# Side-chain replacements in a minibinder against a Streptomyces protein

The target is an integration host factor-like helix-two turn-helix domain-containing protein from an unclassified Streptomyces.

Target sequence: MAMPVLTPAQRAEARRKAAAVRKERGELMAALKTGSLPLAALLERDDAVVGRIRLRRLVESLPGIGSVRAERLLAKLDISETRRIQGLGPNQRARLLALSPVRNGNRSGSVSLTGVGSR

Starting binder: SPKSFPEQWADLAEEADELIEDIKSEELRRLAMSHFEDFLRNPRGSEAEQLETLENFILAALVFLQQ

Co-folded model of the target and the binder:
């Protein structure tokens, strides 16, 4: 073998860790899709589970956004679909967050509940 | 519905690439990347064998990341 051989124990442990990471990412993407996890909260994580997620997968997981719209949004931001969250600069992170408005999108930076009745 | 072979292949290849690039040892990273790129240029075996090979790259890289 051209690469170092893993012992059975090392291989089993690595397989278990890979499966756990894949499961957690799936759960995070599902939570984004339903809106139960805000994008800002996801982007606050500073670990490999989140950091290695490709932006195409992330944007496709935002509520109401499918693959066609995700492609257009990434093109508008001039960010590669293969870029990972860990590879985002501060400006790119801010631009990405601006595409995910909160439910009360009419709010200014210091407002209480709106009197418009937008529920 | 299950992912198609090309989708599974691309997902595993992407994961392998991500993990190999994060290996701290320059020597191990270059070795792993060289073997990985050789496989990408000339995949061998059945579809199942190719997916297993990609999984093996992922698993080996995870072990190296713990080093």
């Amino acid at each position: 073998m051209a690469m170092p051989v893993l012992t059975p124990a090392q291989r089993a442990e690595a397989r278990r860790k890979a499966a756990a990471v894949r499961k957690e990412r799936g759960e995070l993407m599902a939570a984004l899709k339903t809106g139960s996890l805000p994008l800002a909260a996801l982007l606050e994580r500073d670990d490999a589970v989140v950091g290695r997620i490709r932006l195409r997968r992330l944007v496709e997981s935002l509520p109401g956004i499918g693959s066609v719209r995700a492609e257009r949004l990434l093109a508008k931001l001039d960010i590669s679909e293969t870029r990972r969250i860990q590879g985002l600069g501060p400006n790119q992170r801010a631009r990405l967050l601006a595409l995910s408005p909160v439910r009360n999108g009419n709010r200014s930076g210091s407002v209480s509940l709106t009197g418009v009745g937008s529920r | 519905s299950p992912k198609s072979f090309p989708e599974q292949w691309a997902d595993l290849a992407e994961e392998a690439d991500e993990l190999i690039e994060d290996i701290k040892s320059e020597e191990l990273r270059r070795l792993a990347m060289s073997h990985f790129e050789d496989f990408l240029r000339n995949p061998r075996g059945s579809e199942a064998e190719q997916l297993e090979t990609l999984e093996n790259f992922i698993l080996a890289a995870l072990v190296f990341l713990q080093q």

All structures and binding effects described here are computed predictions, and none is measured.

## E18D + N56Q

The first variant shortens binder Glu18 in helix 1 and lengthens Asn56 in helix 3. The starting design, our first incumbent, has no reliably modelled position on the target, so their contacts are unknown. The result is a predicted loss. Both replacements preserve the functional group, but the variant's placement is also uncertain and offers no explanation.

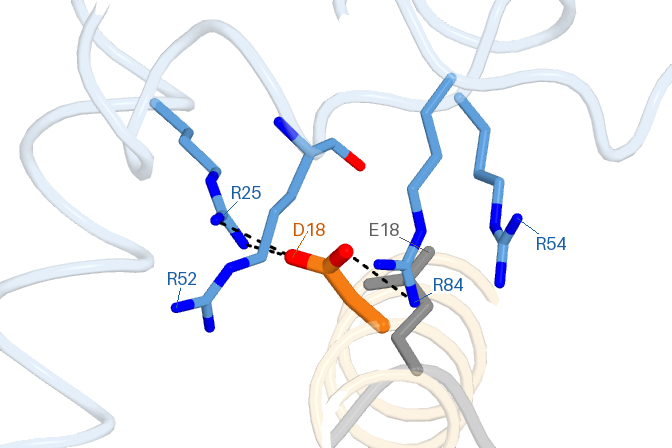
E18D beside target Arg25, Arg52, Arg54 and Arg84, with the old side chain gray, the new one orange and target residues blue. Dashes in these pictures mark polar contacts in a single prediction; the description keeps to bonds found in a majority of the models.

## D22E + I58Q

Binder Asp22 in helix 1 becomes the longer glutamate, and Ile58 in helix 3 becomes polar glutamine. Neither has a known partner. The pair is expected to reduce affinity. No dependable binding mode emerges to show which replacement matters.

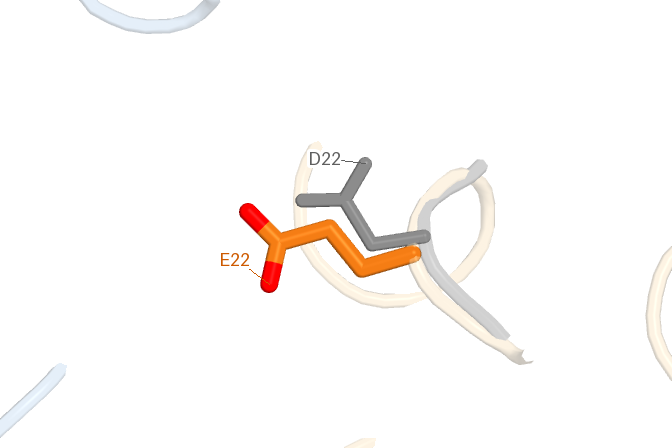
D22E, with the old binder overlaid on the new pose and no target residue near enough to draw.

## D17L + F64L

Leucine replaces both Asp17 in binder helix 1 and Phe64 in helix 3, whose contacts are likewise undefined. A predicted loss follows. Removing either the charge or the aromatic ring could be costly, though the complex remains too uncertain to tell.

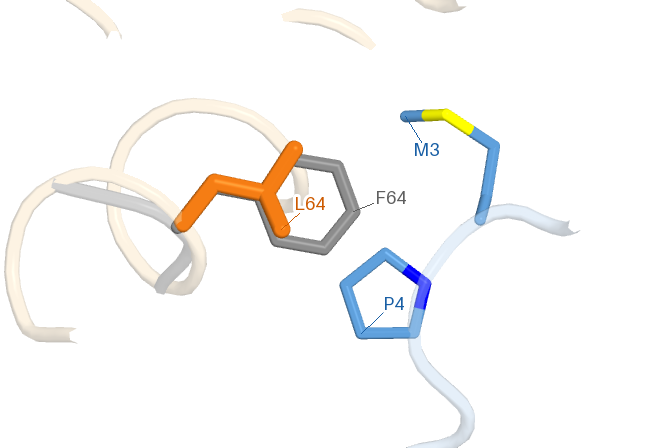
F64L near target Met3 and Pro4, with the old binder overlaid on the new pose.

## H35Q + N56Q

Binder His35 in helix 2 and Asn56 in helix 3, with no assignable contacts, both become glutamine. Predicted affinity falls, and the binder still lacks a clear placement. N56Q has now appeared in two losses, but never alone, so the blame cannot be fixed on it.

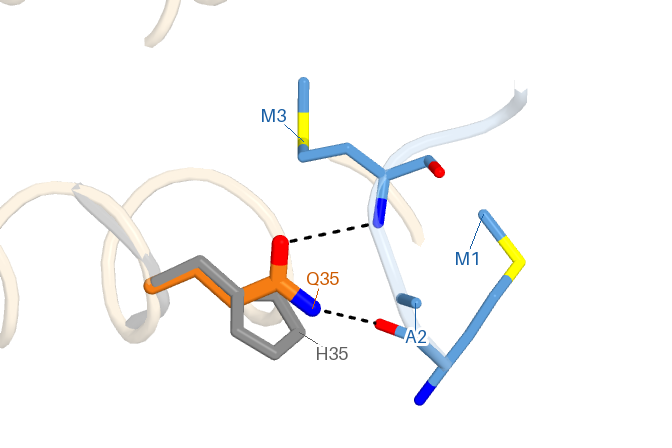
H35Q near target Met1, Ala2 and Met3, with the old binder overlaid on the new pose.

## E55R + F57E

In binder helix 3, Glu55 reverses its charge and Phe57 trades its ring for an acid. What they originally touch is unresolved. This variant is expected to reduce affinity. An added arginine might suit an arginine-rich target poorly, but there is no trustworthy structure to support that inference.

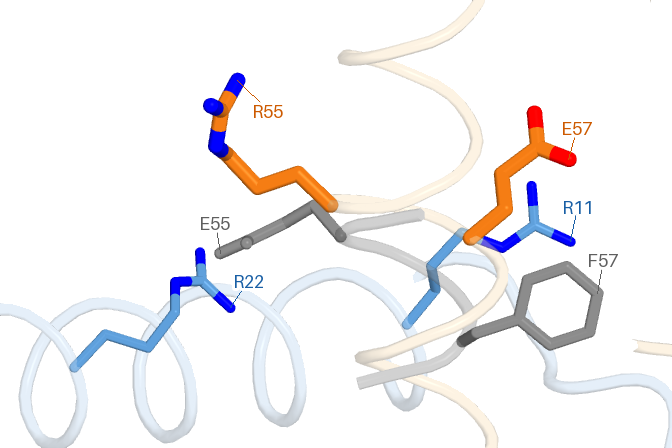
E55R + F57E near target Arg11 and Arg22, with the old binder overlaid on the new pose.

## E14M + I58S

Binder Glu14 in helix 1 becomes nonpolar methionine, while Ile58 in helix 3 shrinks to serine, again without known partners. The outcome is a predicted loss, with the docking unsettled. Both polar replacements of Ile58 accompany losses, which may reflect a preference for a hydrophobic side chain there.

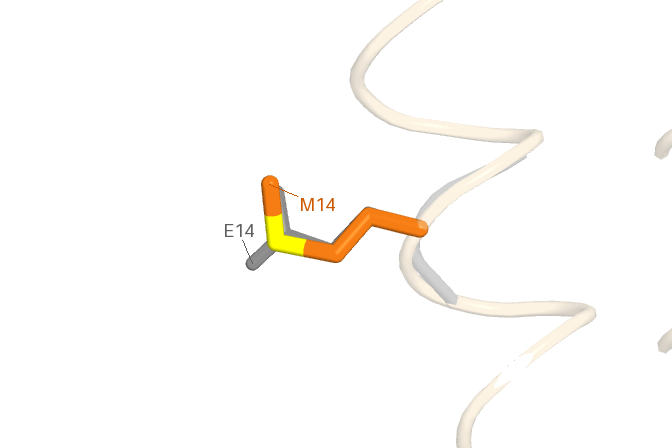
E14M, with the old binder overlaid on the new pose and no target residue within drawing range.

## E18Y + L19W

Two large aromatics replace neighbouring Glu18 and Leu19 in binder helix 1, where contacts remain undefined. Predicted affinity is essentially unchanged, and the incumbent stays. The extra aromatic surface does not settle the binder into a credible position.

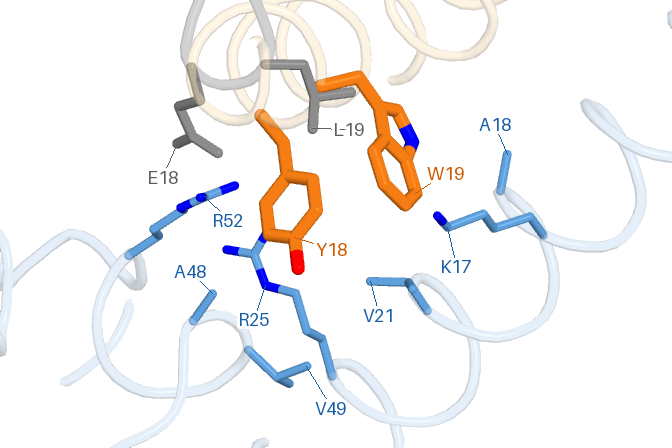
E18Y + L19W with target Lys17, Ala18, Val21, Arg25, Ala48, Val49 and Arg52.

## E14Y + E15I

Binder Glu14 and Glu15, adjacent helix 1 acids with no established partners, become tyrosine and isoleucine. Together they bring a predicted loss. The geometry is still unreliable, but removing two negative charges plausibly lessens attraction to this basic target.

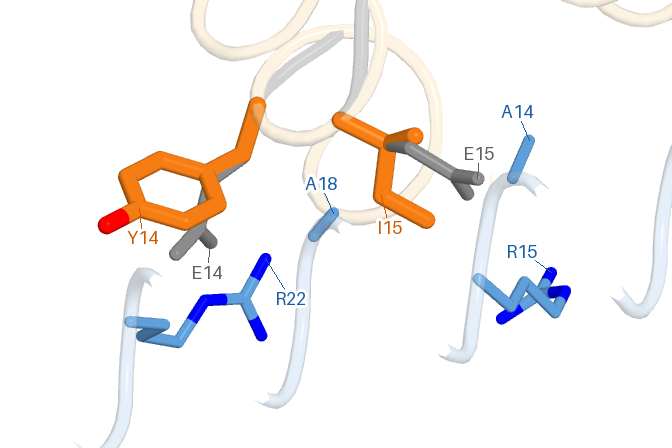
E14Y + E15I near target Ala14, Arg15, Ala18 and Arg22, with the old binder overlaid on the new pose.

## E18D + E21Y

In binder helix 1, Glu18 shortens to aspartate and Glu21 becomes tyrosine. Their original contacts cannot be specified. The combination is expected to reduce affinity, and no firm interface is available to explain why. The starting design remains the incumbent.

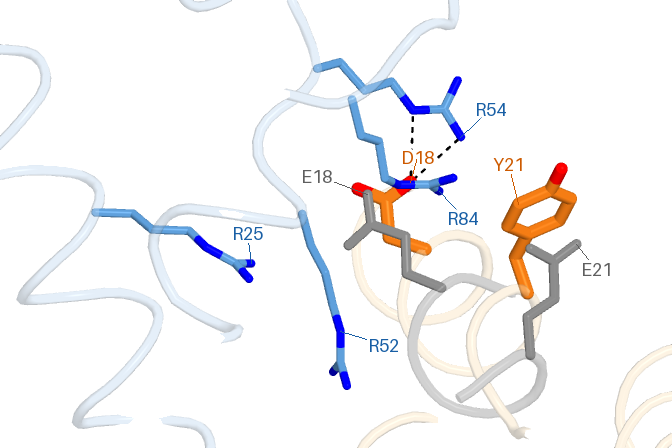
E18D + E21Y with target Arg25, Arg52, Arg54 and Arg84.

## A60T + L62I

Binder Ala60 and Leu62, both in helix 3 and without defined contacts, become the beta-branched residues threonine and isoleucine. The result is a large predicted gain, and this variant becomes the incumbent.

The binder now takes a well-defined position. Its Thr60 rests against target Met3, while its Ile62 lies against target Ala14, Lys17 and Ala18. Threonine's extra bulk and isoleucine's shape probably fit these nonpolar surfaces better, although their contributions cannot be separated. Both are carried forward.

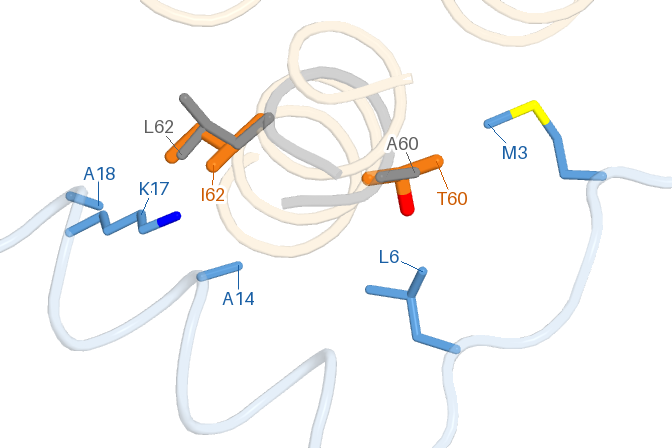
A60T + L62I with target Met3, Leu6, Ala14, Lys17 and Ala18.

## H35L + T60F

Binder His35, which hydrogen-bonds to the backbone of target Met1 and contacts Ala2 and Met3, becomes leucine. Binder Thr60, also against target Met3, becomes phenylalanine. These replacements are expected to reduce affinity.

Leu35 keeps only the Met3 contact, while Phe60 reaches target Met3 and Pro4. Elsewhere, binder Ala32 loses target Met3, and binder Leu59 loses target Arg11. Leucine's side chain cannot supply the hydrogen bond, and the bulky ring may displace nearby packing.

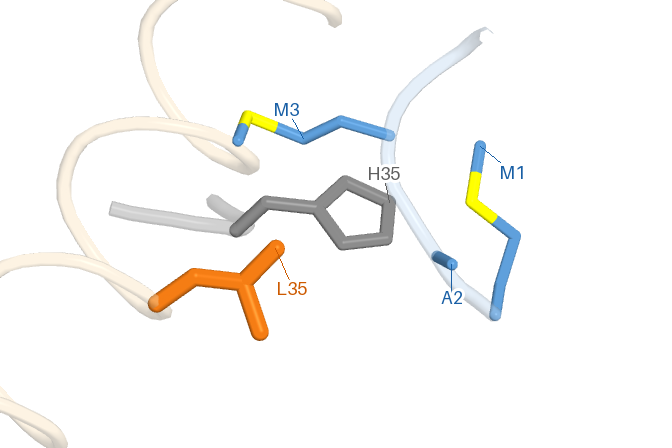
H35L beside target Met1, Ala2 and Met3.

## E18K + Q66I

Binder Glu18 lies against target Arg54 and makes a backbone hydrogen bond with Arg84. It becomes lysine, while binder Gln66, which grazes target Lys17 from the end of helix 3, becomes isoleucine. The predicted loss is large.

The binder can no longer be placed reliably. Repulsion between the new lysine and the target's arginines is a reasonable suspect, though Q66I may contribute.

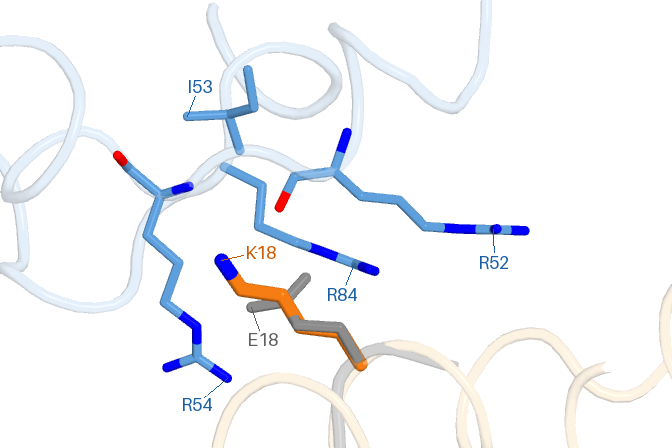
E18K near target Arg52, Ile53, Arg54 and Arg84, with the variant overlaid on the earlier design's pose.

## A10S + E18G

In binder helix 1, Ala10 has no persistent target contact and becomes serine. Glu18, which touches target Arg54 and Arg84, becomes glycine. The pair is expected to enhance affinity greatly, giving a new incumbent that also retains A60T + L62I.

Ser10 still makes no lasting contact. Gly18 gives up the packing against Arg54 but keeps the backbone hydrogen bond with Arg84. Meanwhile, binder Glu14 gains a backbone hydrogen bond with target Arg54 and a salt bridge with target Arg57. Glycine usually destabilizes a helix, but here removing a side chain may let helix 1 seat more favorably. An indirect contribution from A10S remains possible.

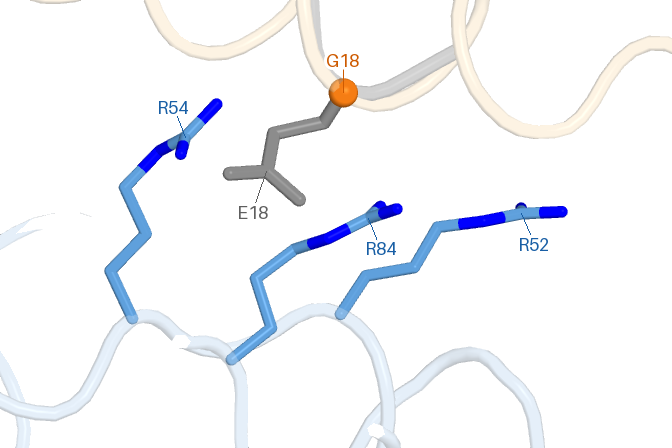
E18G beside target Arg52, Arg54 and Arg84.

## I58R + Q66Y

Binder Ile58 lightly brushes target Ala18 and Arg22, and binder Gln66 just reaches target Lys17. Replacing them with arginine and tyrosine produces a large predicted loss.

Tyr66 settles against Lys17, but Arg58 brings a positive charge close to target Arg22. Binder Glu55 loses its salt bridge to that arginine, and binder Ile62 loses contact with Lys17. Charge repulsion probably disturbs this part of the interface, suggesting that even a marginal contact position has chemical constraints.

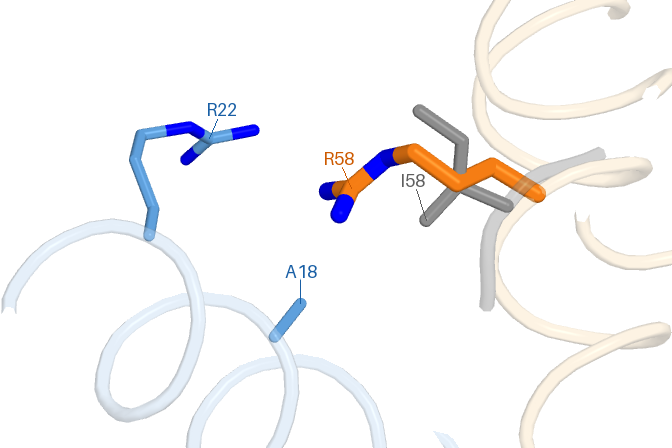
I58R beside target Ala18 and Arg22.

## H35N + F36L

In binder helix 2, asparagine replaces His35, which contacts the target's first three residues, and leucine replaces Phe36, which has no consistent target partner. The prediction is roughly neutral, so the incumbent is kept.

Asn35 preserves the hydrogen bond to the target Met1 backbone and the contact with Met3. It no longer touches target Ala2, and binder Leu31 loses Met3. Compared with H35L, this suggests that hydrogen bonding matters more than the ring at position 35, though neither replacement is tested alone.

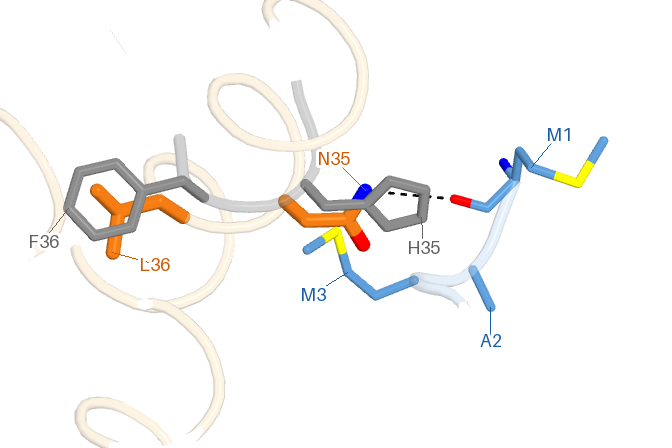
H35N + F36L with target Met1, Ala2 and Met3.

## E21N + E55F

Binder Glu21 forms a salt bridge with target Arg84, and binder Glu55 pairs with target Arg15 and Arg22. They become asparagine and phenylalanine. This variant is expected to reduce affinity sharply.

Asn21 has no stable partner, and Phe55 merely leans against Arg15. Binder Asp11 and Glu14 also lose their bridges to target Arg57, as does binder Asp17 to target Arg54. Removing two acids appears to unsettle a much wider charged network.

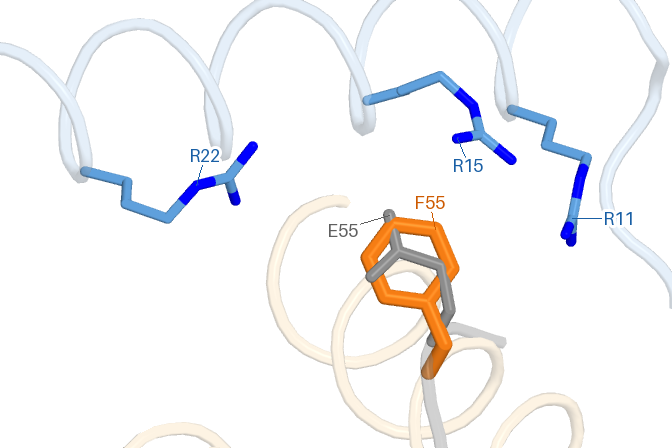
E55F beside target Arg11, Arg15 and Arg22.

## L59D + Q66E

Binder Leu59, nestled against target Arg11, Ala14 and Arg15, becomes aspartate. Binder Gln66, at the fringe of target Lys17, becomes glutamate. A large predicted loss results.

Asp59 gains a salt bridge with Arg15, and Glu66 touches target Leu6. However, the leucine's packing disappears, binder Phe57 loses target Met3, and binder Ile62 loses target Lys17. Arginine has a hydrocarbon stem as well as a charged tip, and position 59 probably does better covering those stems than pairing with a charge.

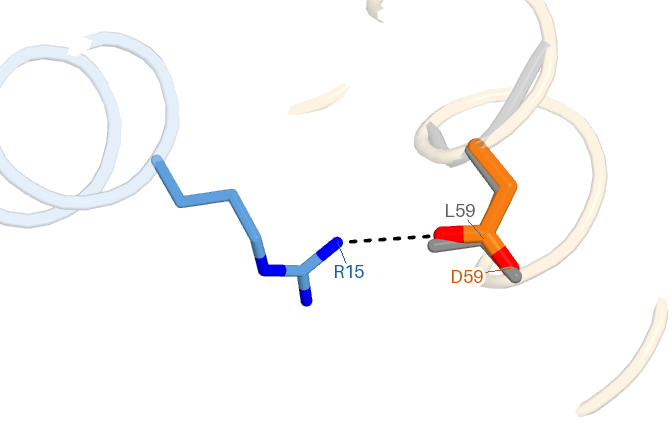
L59D beside target Arg15, with the old binder overlaid on the new pose.

## The final design: A10S + E18G + A60T + L62I

The best design carries these four replacements. It shows a large predicted gain over the start and has a confidently modelled interface.

Final binder: SPKSFPEQWSDLAEEADGLIEDIKSEELRRLAMSHFEDFLRNPRGSEAEQLETLENFILTAIVFLQQ

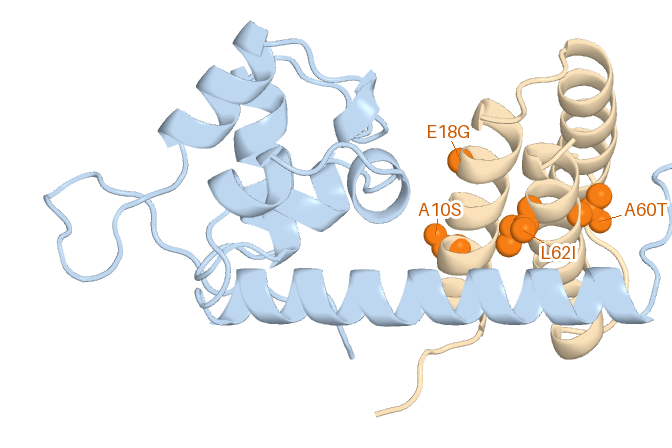
The whole final complex, with the target pale blue, the binder pale orange and side chains that differ from the start as orange spheres.

## What the predictions favor

The predictions favor acids facing the target's arginines. Along binder helix 1, Asp11 and Glu14 pair with target Arg57, Glu15 with Arg22, Asp17 with Arg54, Glu21 with Arg84, and Asp22 with Arg52 and Arg84. From helix 3, binder Glu55 bridges target Arg15 and Arg22. Amid the helix 1 acids, glycine is favored at position 18, on evidence shared with Ser10.

They also favor closely fitted packing against the target's N-terminal region. Binder Leu31, Ala32, Phe57 and Thr60 gather around target Met3, while binder position 35 appears to need a hydrogen-bonding side chain, histidine or asparagine, for the target Met1 backbone. Hydrophobic binder Leu59 and Ile62 cover the target helix from Arg11 to Ala18. Binder Val63 meets target Leu6 and Gln10, and binder Phe64 meets target Pro4.

Because every variant pairs two replacements, advice on single positions is an inference. With that limit, the predictions argue against positive charge at binder positions 18 and 58, removing the acids at 21 and 55, combining a nonpolar 35 with a bulky 60, and exchanging the leucine at 59 for an acid.